Designing an antibody Fv against co-chaperonin GroES

Target, GroES (residues written without a prefix): MAIRFEPLHNMVLIQPQEKQDMSKGGIIIPDAAQEKSQEGLIVAVGPGRLDKDGKREVMSIKVGDKVLFPKFGGVELKSGGIEYIIMPESQIMAKIVG

Starting Fv (heavy chain H: and light chain L:, each numbered sequentially): VH: EVQLQQSGAELVKPGASVKLSCKASGYTLKNYVFYWVKQRPGQGPEWIGEIYLNDGETKFNEKFKSKATLTVDKSSSTAYIQLSSLTSEDSAVYYCSSDGWNLKSAQLENYWGQGTTLTVSS VL: DVVMTQTPKFLLVSAGDRVTITCKASQSVGSFLAWYQQKPGQSPKLLIYYASNRHTGVPDRFTGSGYGTDFTFTISAVQAEDLAVYFCQQNSPYPVTFGGGTKLEIK

Predicted complex (target, then binder):
């Protein structure tokens, strides 16, 4: 309910997980990849990019998905002391399951 | 477990001010927002405003901007609402609520206090 | 301010019935819509957030759908404990606004 950024087009809004809150869900992340990638939670999803016919492309990412994304991808946003990252869905590397 | 404990019922005279509290206990999330809701009997809730625990940033319903002041004490995890220049229209149950994402569990956490009844009577 | 028009205001149903409640926003709120249950003498309880996501511990019989201005909340098979007032709430543009509520009674 405290989300103040509405993503447009194919953008997604991520609340990044702090380093010490590492995922326990079945994905093994090597130490070197941890320096280049980051885990986070999808807290808002855009309506989808408009195609040339004016129809919305379907978004594969949903609010509540845990995801792996590039550490230096996207644009950093801050509101109310909460940090967010906004980026295109296409920059999301994986959903973290389990 | 997280609980929001609100201060007790208040009976006050018109023109007075009152300060209501909402204390969070069992708090494990760093970035909670607290918000306040006014509810009169048989009516839908009215959002008064919100305040962030970490930096005290606030947003207000313009209807309540001159009526209510929101503050937070980070060290005690307590949010406050002060209501001024009270009239009978301010008689209601006042709820605090808090939410935030638990990033480990990927779950939205949402908690409500038990409500504080305010009666403004001459 | 975004006006949330909630219908119906009152429902009297039998256990096992399907219940449908709608909220219409006066302007688009995207997916920033929640549904709350308030049982008699209790504070509100979040059931659905982000239009369609069930909050933790909420039974599968409660569902939400919609986008933009038209939103639907459904109880697929009403149980006696579902006696409550139900509210929608938008939280995209400030100020946050609620629907007027739907009182659900079970005969």
């Amino acid at each position: 309910m405290a989300i103040r950024f509405e993503p447009l087009h194919n953008m997604v809004l991520i609340q990044p997980q702090e380093k010490q809150d590492m995922s326990k869900g079945g994905i093994i992340i090597p130490d070197a990849a941890q320096e280049k990638s980051q885990e986070g939670l999808i807290v808002a999803v855009g309506p989808g990019r408009l195609d040339k016919d004016g129809k919305r492309e379907v978004m594969s990412i949903k609010v509540g998905d845990k995801v792996l994304f590039p550490k230096f991808g996207g644009v950093e946003l801050k509101s109310g002391g909460i940090e967010y990252i906004i980026m295109p869905e296409s920059q999301i590397m994986a959903k973290i399951v389990g | 477990e997280v609980q929001l404990q609100q201060s007790g019922a208040e009976l006050v005279k018109p023109g007075a001010s009152v300060k209501l509290s909402c204390k969070a206990s069992g708090y494990t999330l760093k970035n909670y927002v607290f918000y306040w809701v006014k509810q009169r009997p048989g009516q839908g809730p009215e959002w008064i405003g919100e305040i962030y625990l970490n930096d005290g940033e606030t947003k207000f319903n313009e209807k309540f901007k001159s009526k209510a002041t929101l503050t937070v004490d980070k060290s005690s995890s307590t949010a406050y609402i002060q209501l001024s220049s009270l009239t009978s229209e301010d008689s209601a149950v006042y709820y605090c609520s808090s939410d935030g994402w638990n990033l480990k569990s990927a779950q939205l956490e949402n908690y409500w206090g038990q409500g504080t009844t305010l009666t403004v009577s001459s | 301010d975004v006006v949330m028009t909630q219908t119906p205001k009152f429902l009297l149903v039998s256990a096992g019935d399907r219940v449908t409640i709608t909220c219409k926003a006066s302007q688009s709120v995207g997916s920033f819509l929640a549904w709350y249950q308030q049982k008699p003498g209790q504070s509100p309880k979040l059931l659905i957030y982000y239009a369609s996501n069930r909050h933790t511990g909420v039974p599968d019989r409660f569902t939400g759908s919609g986008y933009g201005t038209d939103f639907t909340f459904t109880i697929s098979a009403v149980q006696a404990e579902d006696l409550a007032v139900y509210f929608c709430q938008q939280n995209s543009p400030y100020p946050v606004t609620f629907g007027g509520g739907t009182k659900l009674e079970i005969k």

Every structure and every effect on binding described here comes from computation, not from experiment.

1. Problem: In CDR-H1, H:N31 lies against I82, while H:K59 in CDR-H2 has no lasting target contact. What does H:N31→F + H:K59→D do? Solution: Predicted binding is reduced, so the starting design remains the baseline. H:D59 forms a salt bridge with R4, but H:F31 only grazes E18 and G81, and H:E57 loses its hydrogen bond to the G80 backbone. The losses around G80–I82 may outweigh the new charge pair.

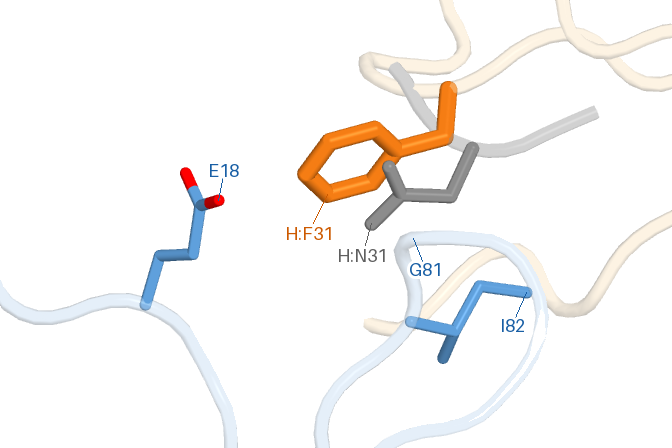
H:N31→F beside E18, G81 and I82, with the old side chain gray, the new one orange and target residues blue. Throughout, dashed lines are the polar contacts of just the one model drawn; the text counts only contacts that most of the models share.

2. Problem: L:F32 in CDR-L1 touches I3 and E6, and L:Y94 in CDR-L3 rests on R4. How does L:F32→W + L:Y94→F fare? Solution: Predicted binding is essentially unchanged, and the baseline stays. L:W32 keeps I3 and trades E6 for A44, while L:F94 still meets R4. Both sites seem to tolerate another aromatic ring.

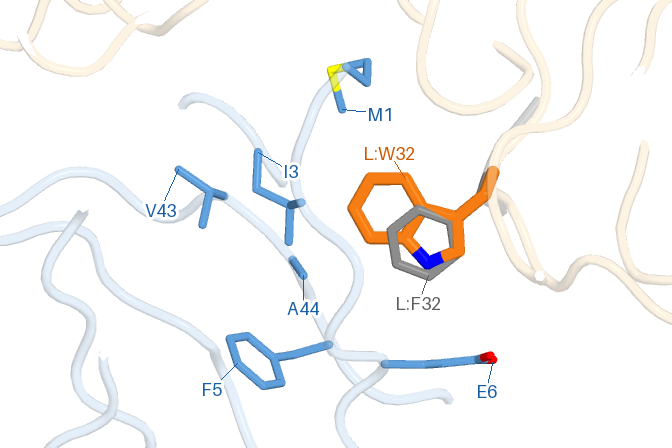
L:F32→W with M1, I3, F5, E6, V43 and A44.

3. Problem: H:Y52 in CDR-H2 covers G80 and I82. L:Y50 in CDR-L2 contacts A44 and V63 and hydrogen-bonds to the V45 backbone. What follows from H:Y52→F + L:Y50→E? Solution: The modelled interface improves, and this mutant becomes the baseline. H:F52 adds A2 to its partners, whereas L:E50 keeps only V63, and the salt bridge from H:K30 to E18 disappears. A ring without a hydroxyl may suit the nonpolar A2 and I82, though neither replacement is tested alone.

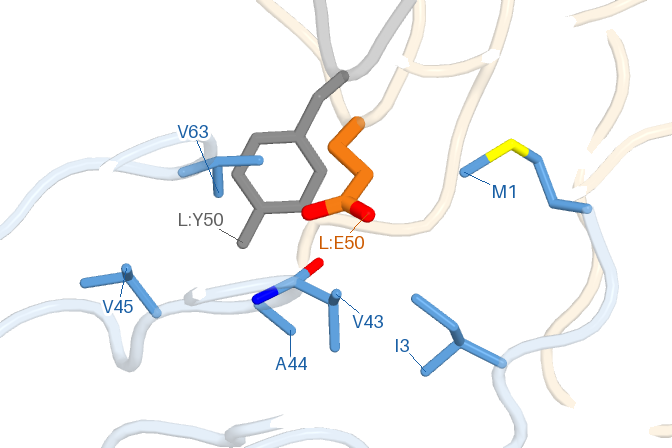
L:Y50→E with M1, I3, V43, A44, V45 and V63.

4. Problem: H:V33 in CDR-H1 sits against A2, and L:V29 in CDR-L1 brushes E6. What is the effect of H:V33→Y + L:V29→S? Solution: The predicted effect is negative. H:Y33 reaches I82 as well as A2, and L:S29 still brushes E6. However, H:F52 loses A2 and H:D55 loses its hydrogen bond to the G81 backbone, suggesting that the added ring crowds CDR-H2.

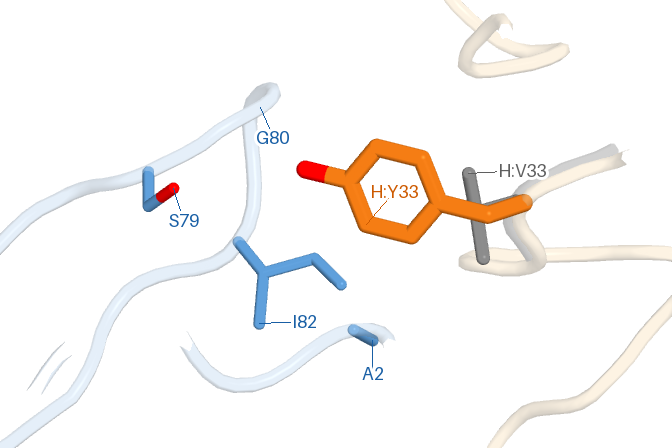
H:V33→Y with A2, S79, G80 and I82.

5. Problem: H:N31 now only skims Q15 and I82, and H:E50 in CDR-H2 forms a salt bridge with R4. What happens with H:N31→F + H:E50→G? Solution: The modelled interface deteriorates sharply, and the Fv cannot be placed reliably. Mutant 1 kept a pose with H:F31, so suspicion falls on the lost acid opposite R4, although the baseline has changed since.

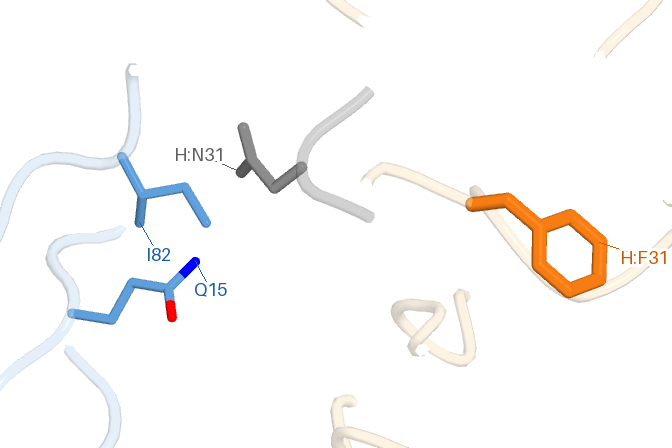
H:N31→F laid onto the baseline pose, near Q15 and I82.

6. Problem: L:S92 in CDR-L3 has no persistent partner, and H:N31 lies lightly on Q15 and I82. How does H:N31→V + L:S92→W perform? Solution: Predicted binding is greatly reduced, with no dependable pose. The old contacts are too sparse to explain this. Tryptophan may be too large for the site, or H:N31 may matter for its loop's shape.

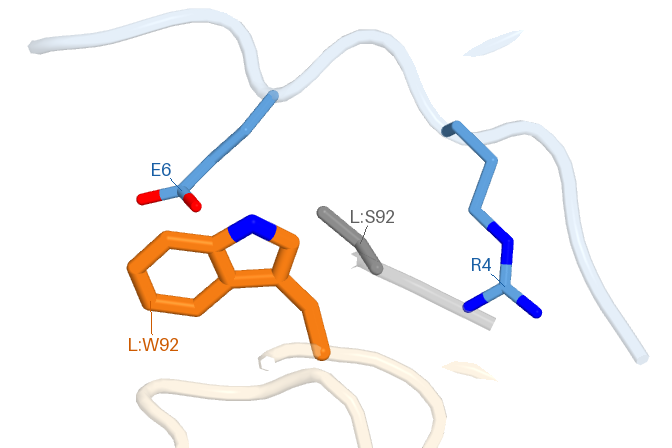
L:S92→W near R4 and E6.

7. Problem: H:F52 spans A2, G80 and I82. L:N91 in CDR-L3 touches M1 and hydrogen-bonds to its backbone. What does H:F52→V + L:N91→L bring? Solution: The pair is predicted to be harmful. H:V52 reaches only G80, and H:D55 and H:E57 lose their hydrogen bonds to the G81 and G80 backbones. L:L91 contacts M1 and A2 but cannot make the side-chain hydrogen bond. Lost reach and lost polar contacts probably both count.

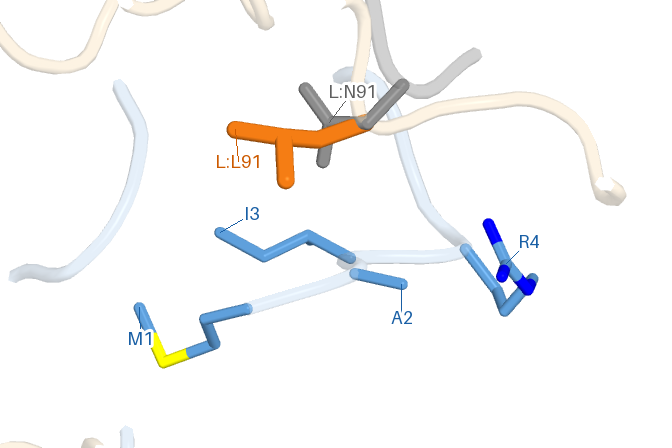
L:N91→L with M1, A2, I3 and R4.

8. Problem: In CDR-H3, H:D99 touches M1 and hydrogen-bonds to its backbone, while H:W101 covers L41, V43, V63 and G64. What comes of H:D99→K + H:W101→V? Solution: The predicted effect is strongly negative, and no trustworthy pose emerges. Lysine may repel the target's amino terminus, and valine is probably too small for the hydrophobic patch. Either could be responsible.

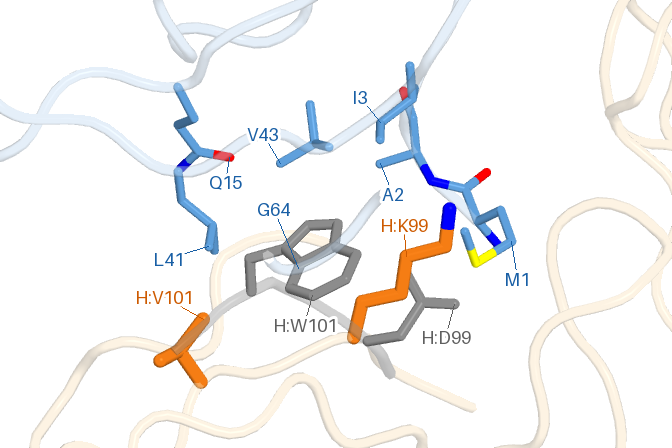
H:D99→K + H:W101→V laid onto the baseline pose, with M1, A2, I3, Q15, L41, V43 and G64.

9. Problem: L:S31 in CDR-L1 grazes E6, and the framework residue L:Y49 lies against M1. What does L:S31→K + L:Y49→M do? Solution: Predicted binding is much reduced, and the complex has no well-defined arrangement. Losing the ring beside M1 may matter, but these contacts do not establish a cause.

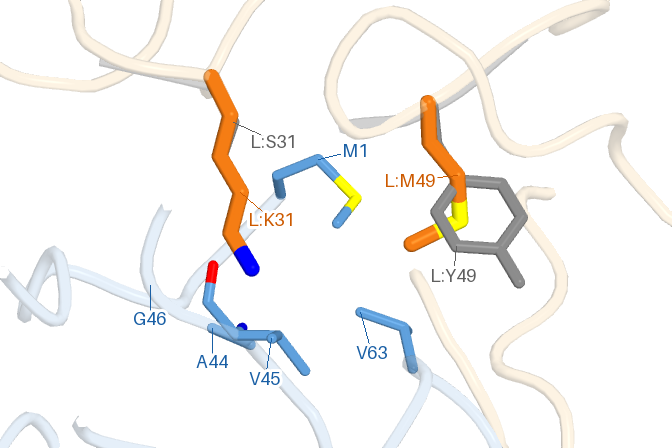
L:S31→K + L:Y49→M laid onto the baseline pose, with M1, A44, V45, G46 and V63.

10. Problem: H:D99 engages M1 through packing and a backbone hydrogen bond, and L:S31 just reaches E6. How does H:D99→E + L:S31→Y fare? Solution: Predicted binding is improved, and both replacements enter the baseline. H:E99 preserves the hold on M1, L:Y31 lies against P47, and H:Y35 gains hydrogen bonds to the M1 and A2 backbones. Keeping an acid at the amino terminus while setting a ring against proline plausibly explains the gain.

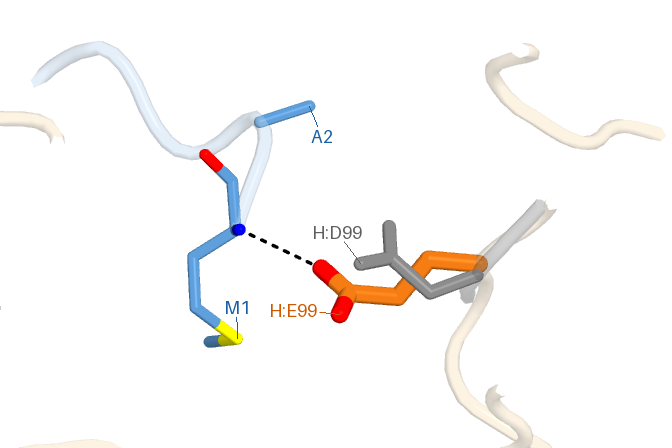
H:D99→E with M1 and A2.

11. Problem: H:L103 in CDR-H3 rests on Q15, Q17 and L41, while L:S92 now brushes E6. What follows from H:L103→I + L:S92→V? Solution: The modelled interface deteriorates. H:I103 keeps the same partners, and L:V92 only skims I3 and R4. The contacts offer no clear explanation, although branching next to the backbone might constrain either loop.

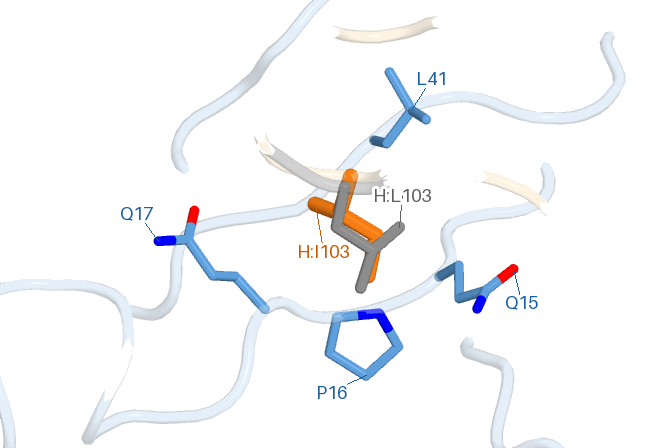
H:L103→I with Q15, P16, Q17 and L41.

12. Problem: H:E50 pairs with R4, and H:L103 covers Q15, Q17 and L41. What is the effect of H:E50→R + H:L103→G? Solution: The combination is predicted to be very harmful, leaving no reliable pose. Arginine would face a like charge, and glycine has no side chain to pack. Together with mutant 5, this suggests that H:E50 matters, though neither mutant isolates it.

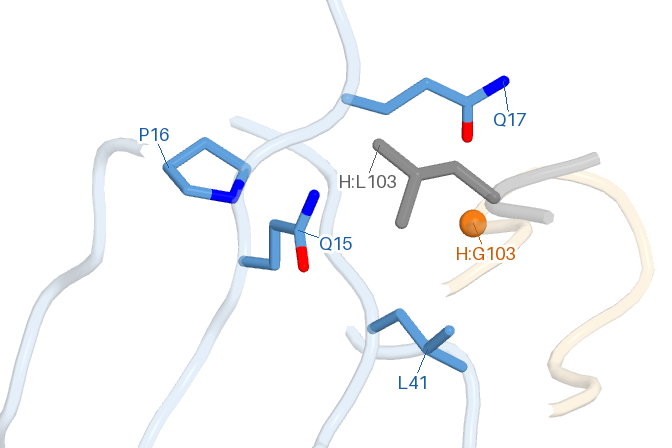
H:L103→G laid onto the baseline pose, with Q15, P16, Q17 and L41.

13. Problem: H:Y35 in CDR-H1 touches M1 and hydrogen-bonds to the M1 and A2 backbones. L:E50 contacts M1 and V63. What happens with H:Y35→L + L:E50→L? Solution: Predicted binding is reduced. H:L35 makes no sustained contact, L:L50 keeps both partners, and L:Y31 shifts from P47 to V45. The likely cost is weaker polar support for the amino terminus, since leucine offers neither hydroxyl nor charge.

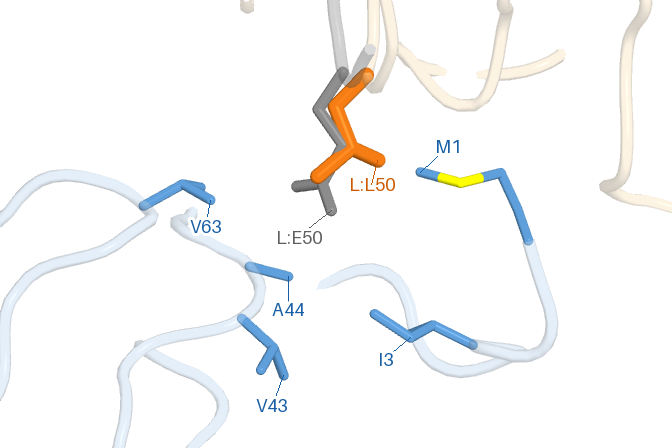
L:E50→L with M1, I3, V43, A44 and V63.

14. Problem: L:N53 in CDR-L2 makes glancing contact with V63, as L:S92 does with E6. How does L:N53→Y + L:S92→N perform? Solution: The predicted effect is positive, and the mutant is the new baseline. L:Y53 lies against V63 and hydrogen-bonds to its backbone, while L:N92 hydrogen-bonds to E6. Both may contribute, and a modest polar group seems better matched to E6 than the tryptophan or valine tried earlier.

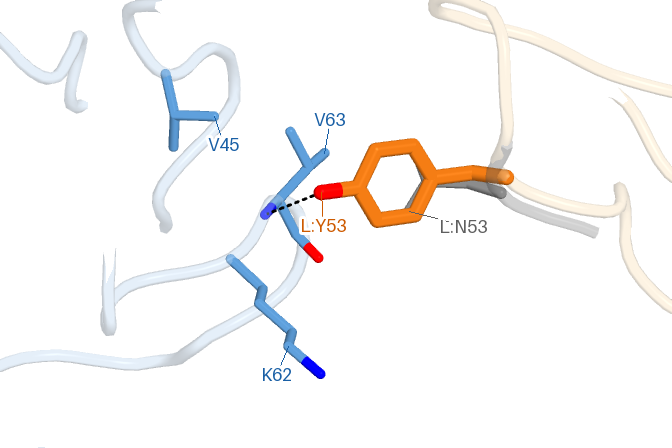
L:N53→Y with V45, K62 and V63.

15. Problem: H:A106 in CDR-H3 sits against K66, and L:Y94 both touches and hydrogen-bonds to R4. What does H:A106→Q + L:Y94→R bring? Solution: The modelled interface deteriorates severely, with no credible pose. Phenylalanine was tolerated at L:94 in mutant 2, whereas arginine may repel R4. Glutamine could also crowd K66.

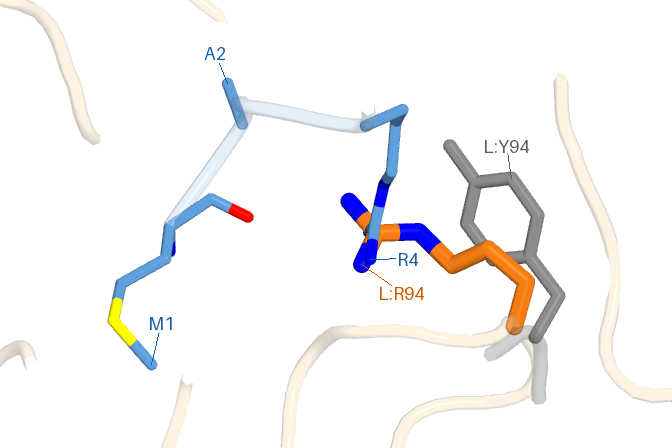
L:Y94→R laid onto the baseline pose, with M1, A2 and R4.

16. Problem: H:L53 in CDR-H2 has no stable target contact, and H:L103 meets Q15, Q17 and L41. What comes of H:L53→Y + H:L103→M? Solution: The pair is predicted to be helpful and joins the baseline. H:M103 keeps the same partners and H:Y53 still has none, but H:N54 and H:D55 now close against G81, with H:N54 taking over a backbone hydrogen bond from H:N31. Tyrosine may act indirectly on its loop, or flexible methionine may fit better.

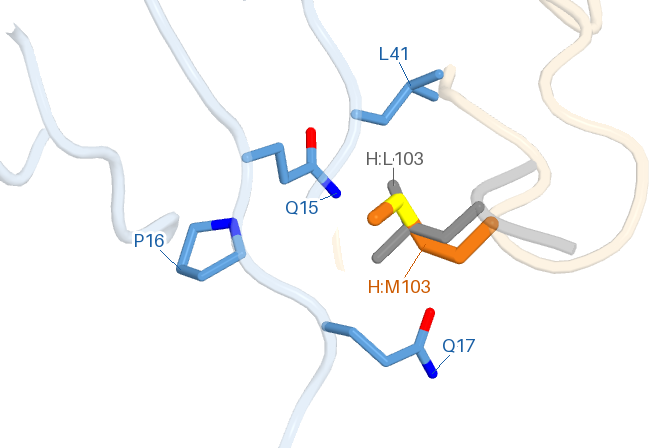
H:L103→M with Q15, P16, Q17 and L41.

17. Problem: H:W101 covers L41, V43 and V63, and L:Y49 now only grazes V63. What does H:W101→L + L:Y49→H do? Solution: Predicted binding is sharply reduced. H:L101 no longer reaches V63, and L:H49 just brushes M1. Elsewhere, H:F52 loses I82, H:A106 leaves K66 and L:Y31 leaves P47. As mutant 8 also suggests, a smaller side chain probably underfills the hydrophobic patch, though the loss of L:Y49 may contribute.

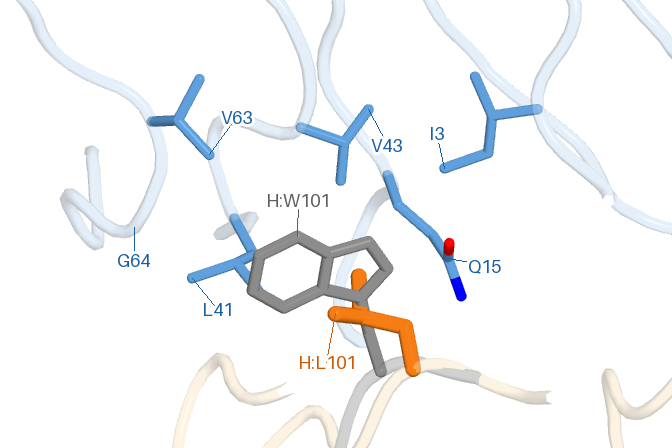
H:W101→L with I3, Q15, L41, V43, V63 and G64.

18. Problem: H:F52 contacts A2, G80 and I82, and L:Y53 holds V63 by packing and a backbone hydrogen bond. How does H:F52→A + L:Y53→D fare? Solution: The predicted effect is strongly negative. H:A52 retains only G80, like valine in mutant 7, and L:D53 scarcely reaches V63. Both short side chains probably leave nonpolar surface uncovered.

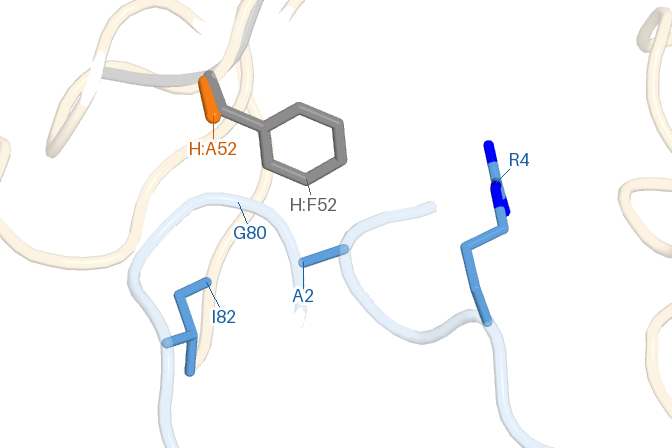
H:F52→A with A2, R4, G80 and I82.

The best design overall is mutant 16, with a confidently modelled interface and predicted binding far better than the start. It carries H:Y52→F + H:L53→Y + H:D99→E + H:L103→M + L:S31→Y + L:Y50→E + L:N53→Y + L:S92→N.

Final Fv: VH: EVQLQQSGAELVKPGASVKLSCKASGYTLKNYVFYWVKQRPGQGPEWIGEIFYNDGETKFNEKFKSKATLTVDKSSSTAYIQLSSLTSEDSAVYYCSSEGWNMKSAQLENYWGQGTTLTVSS VL: DVVMTQTPKFLLVSAGDRVTITCKASQSVGYFLAWYQQKPGQSPKLLIYEASYRHTGVPDRFTGSGYGTDFTFTISAVQAEDLAVYFCQQNNPYPVTFGGGTKLEIK

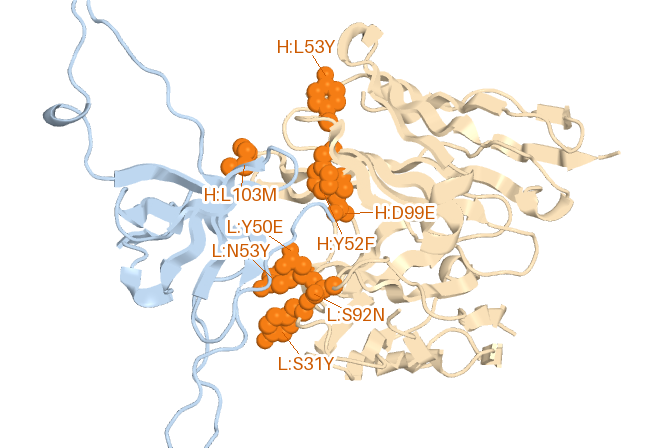
The final complex, with GroES pale blue, the Fv pale orange and side chains that differ from the start as orange spheres.

Because replacements come in pairs, the preferences of single positions are inferences. At the target's amino end, the predictions favor an acid at H:99 and hydrogen-bonding groups at H:35 and L:91 near M1, an acid at H:50 and an aromatic ring at L:94 for R4, and asparagine at L:92 for E6. On the nonpolar surfaces they favor tryptophan at H:101 over L41, V43 and V63, phenylalanine at H:52 across A2, G80 and I82, and tyrosines at L:53 and L:31 against V63 and P47. Methionine or leucine suits H:103 beside Q15, Q17 and L41, while polar CDR-H2 residues hold the G80–G81 backbone.

The predictions disfavor positive charges facing M1 or R4, shrinking the large aromatic side chains, and replacing H:N31 or L:Y49. They also caution against added bulk at H:33 or H:106 and hydrophobic side chains at L:92.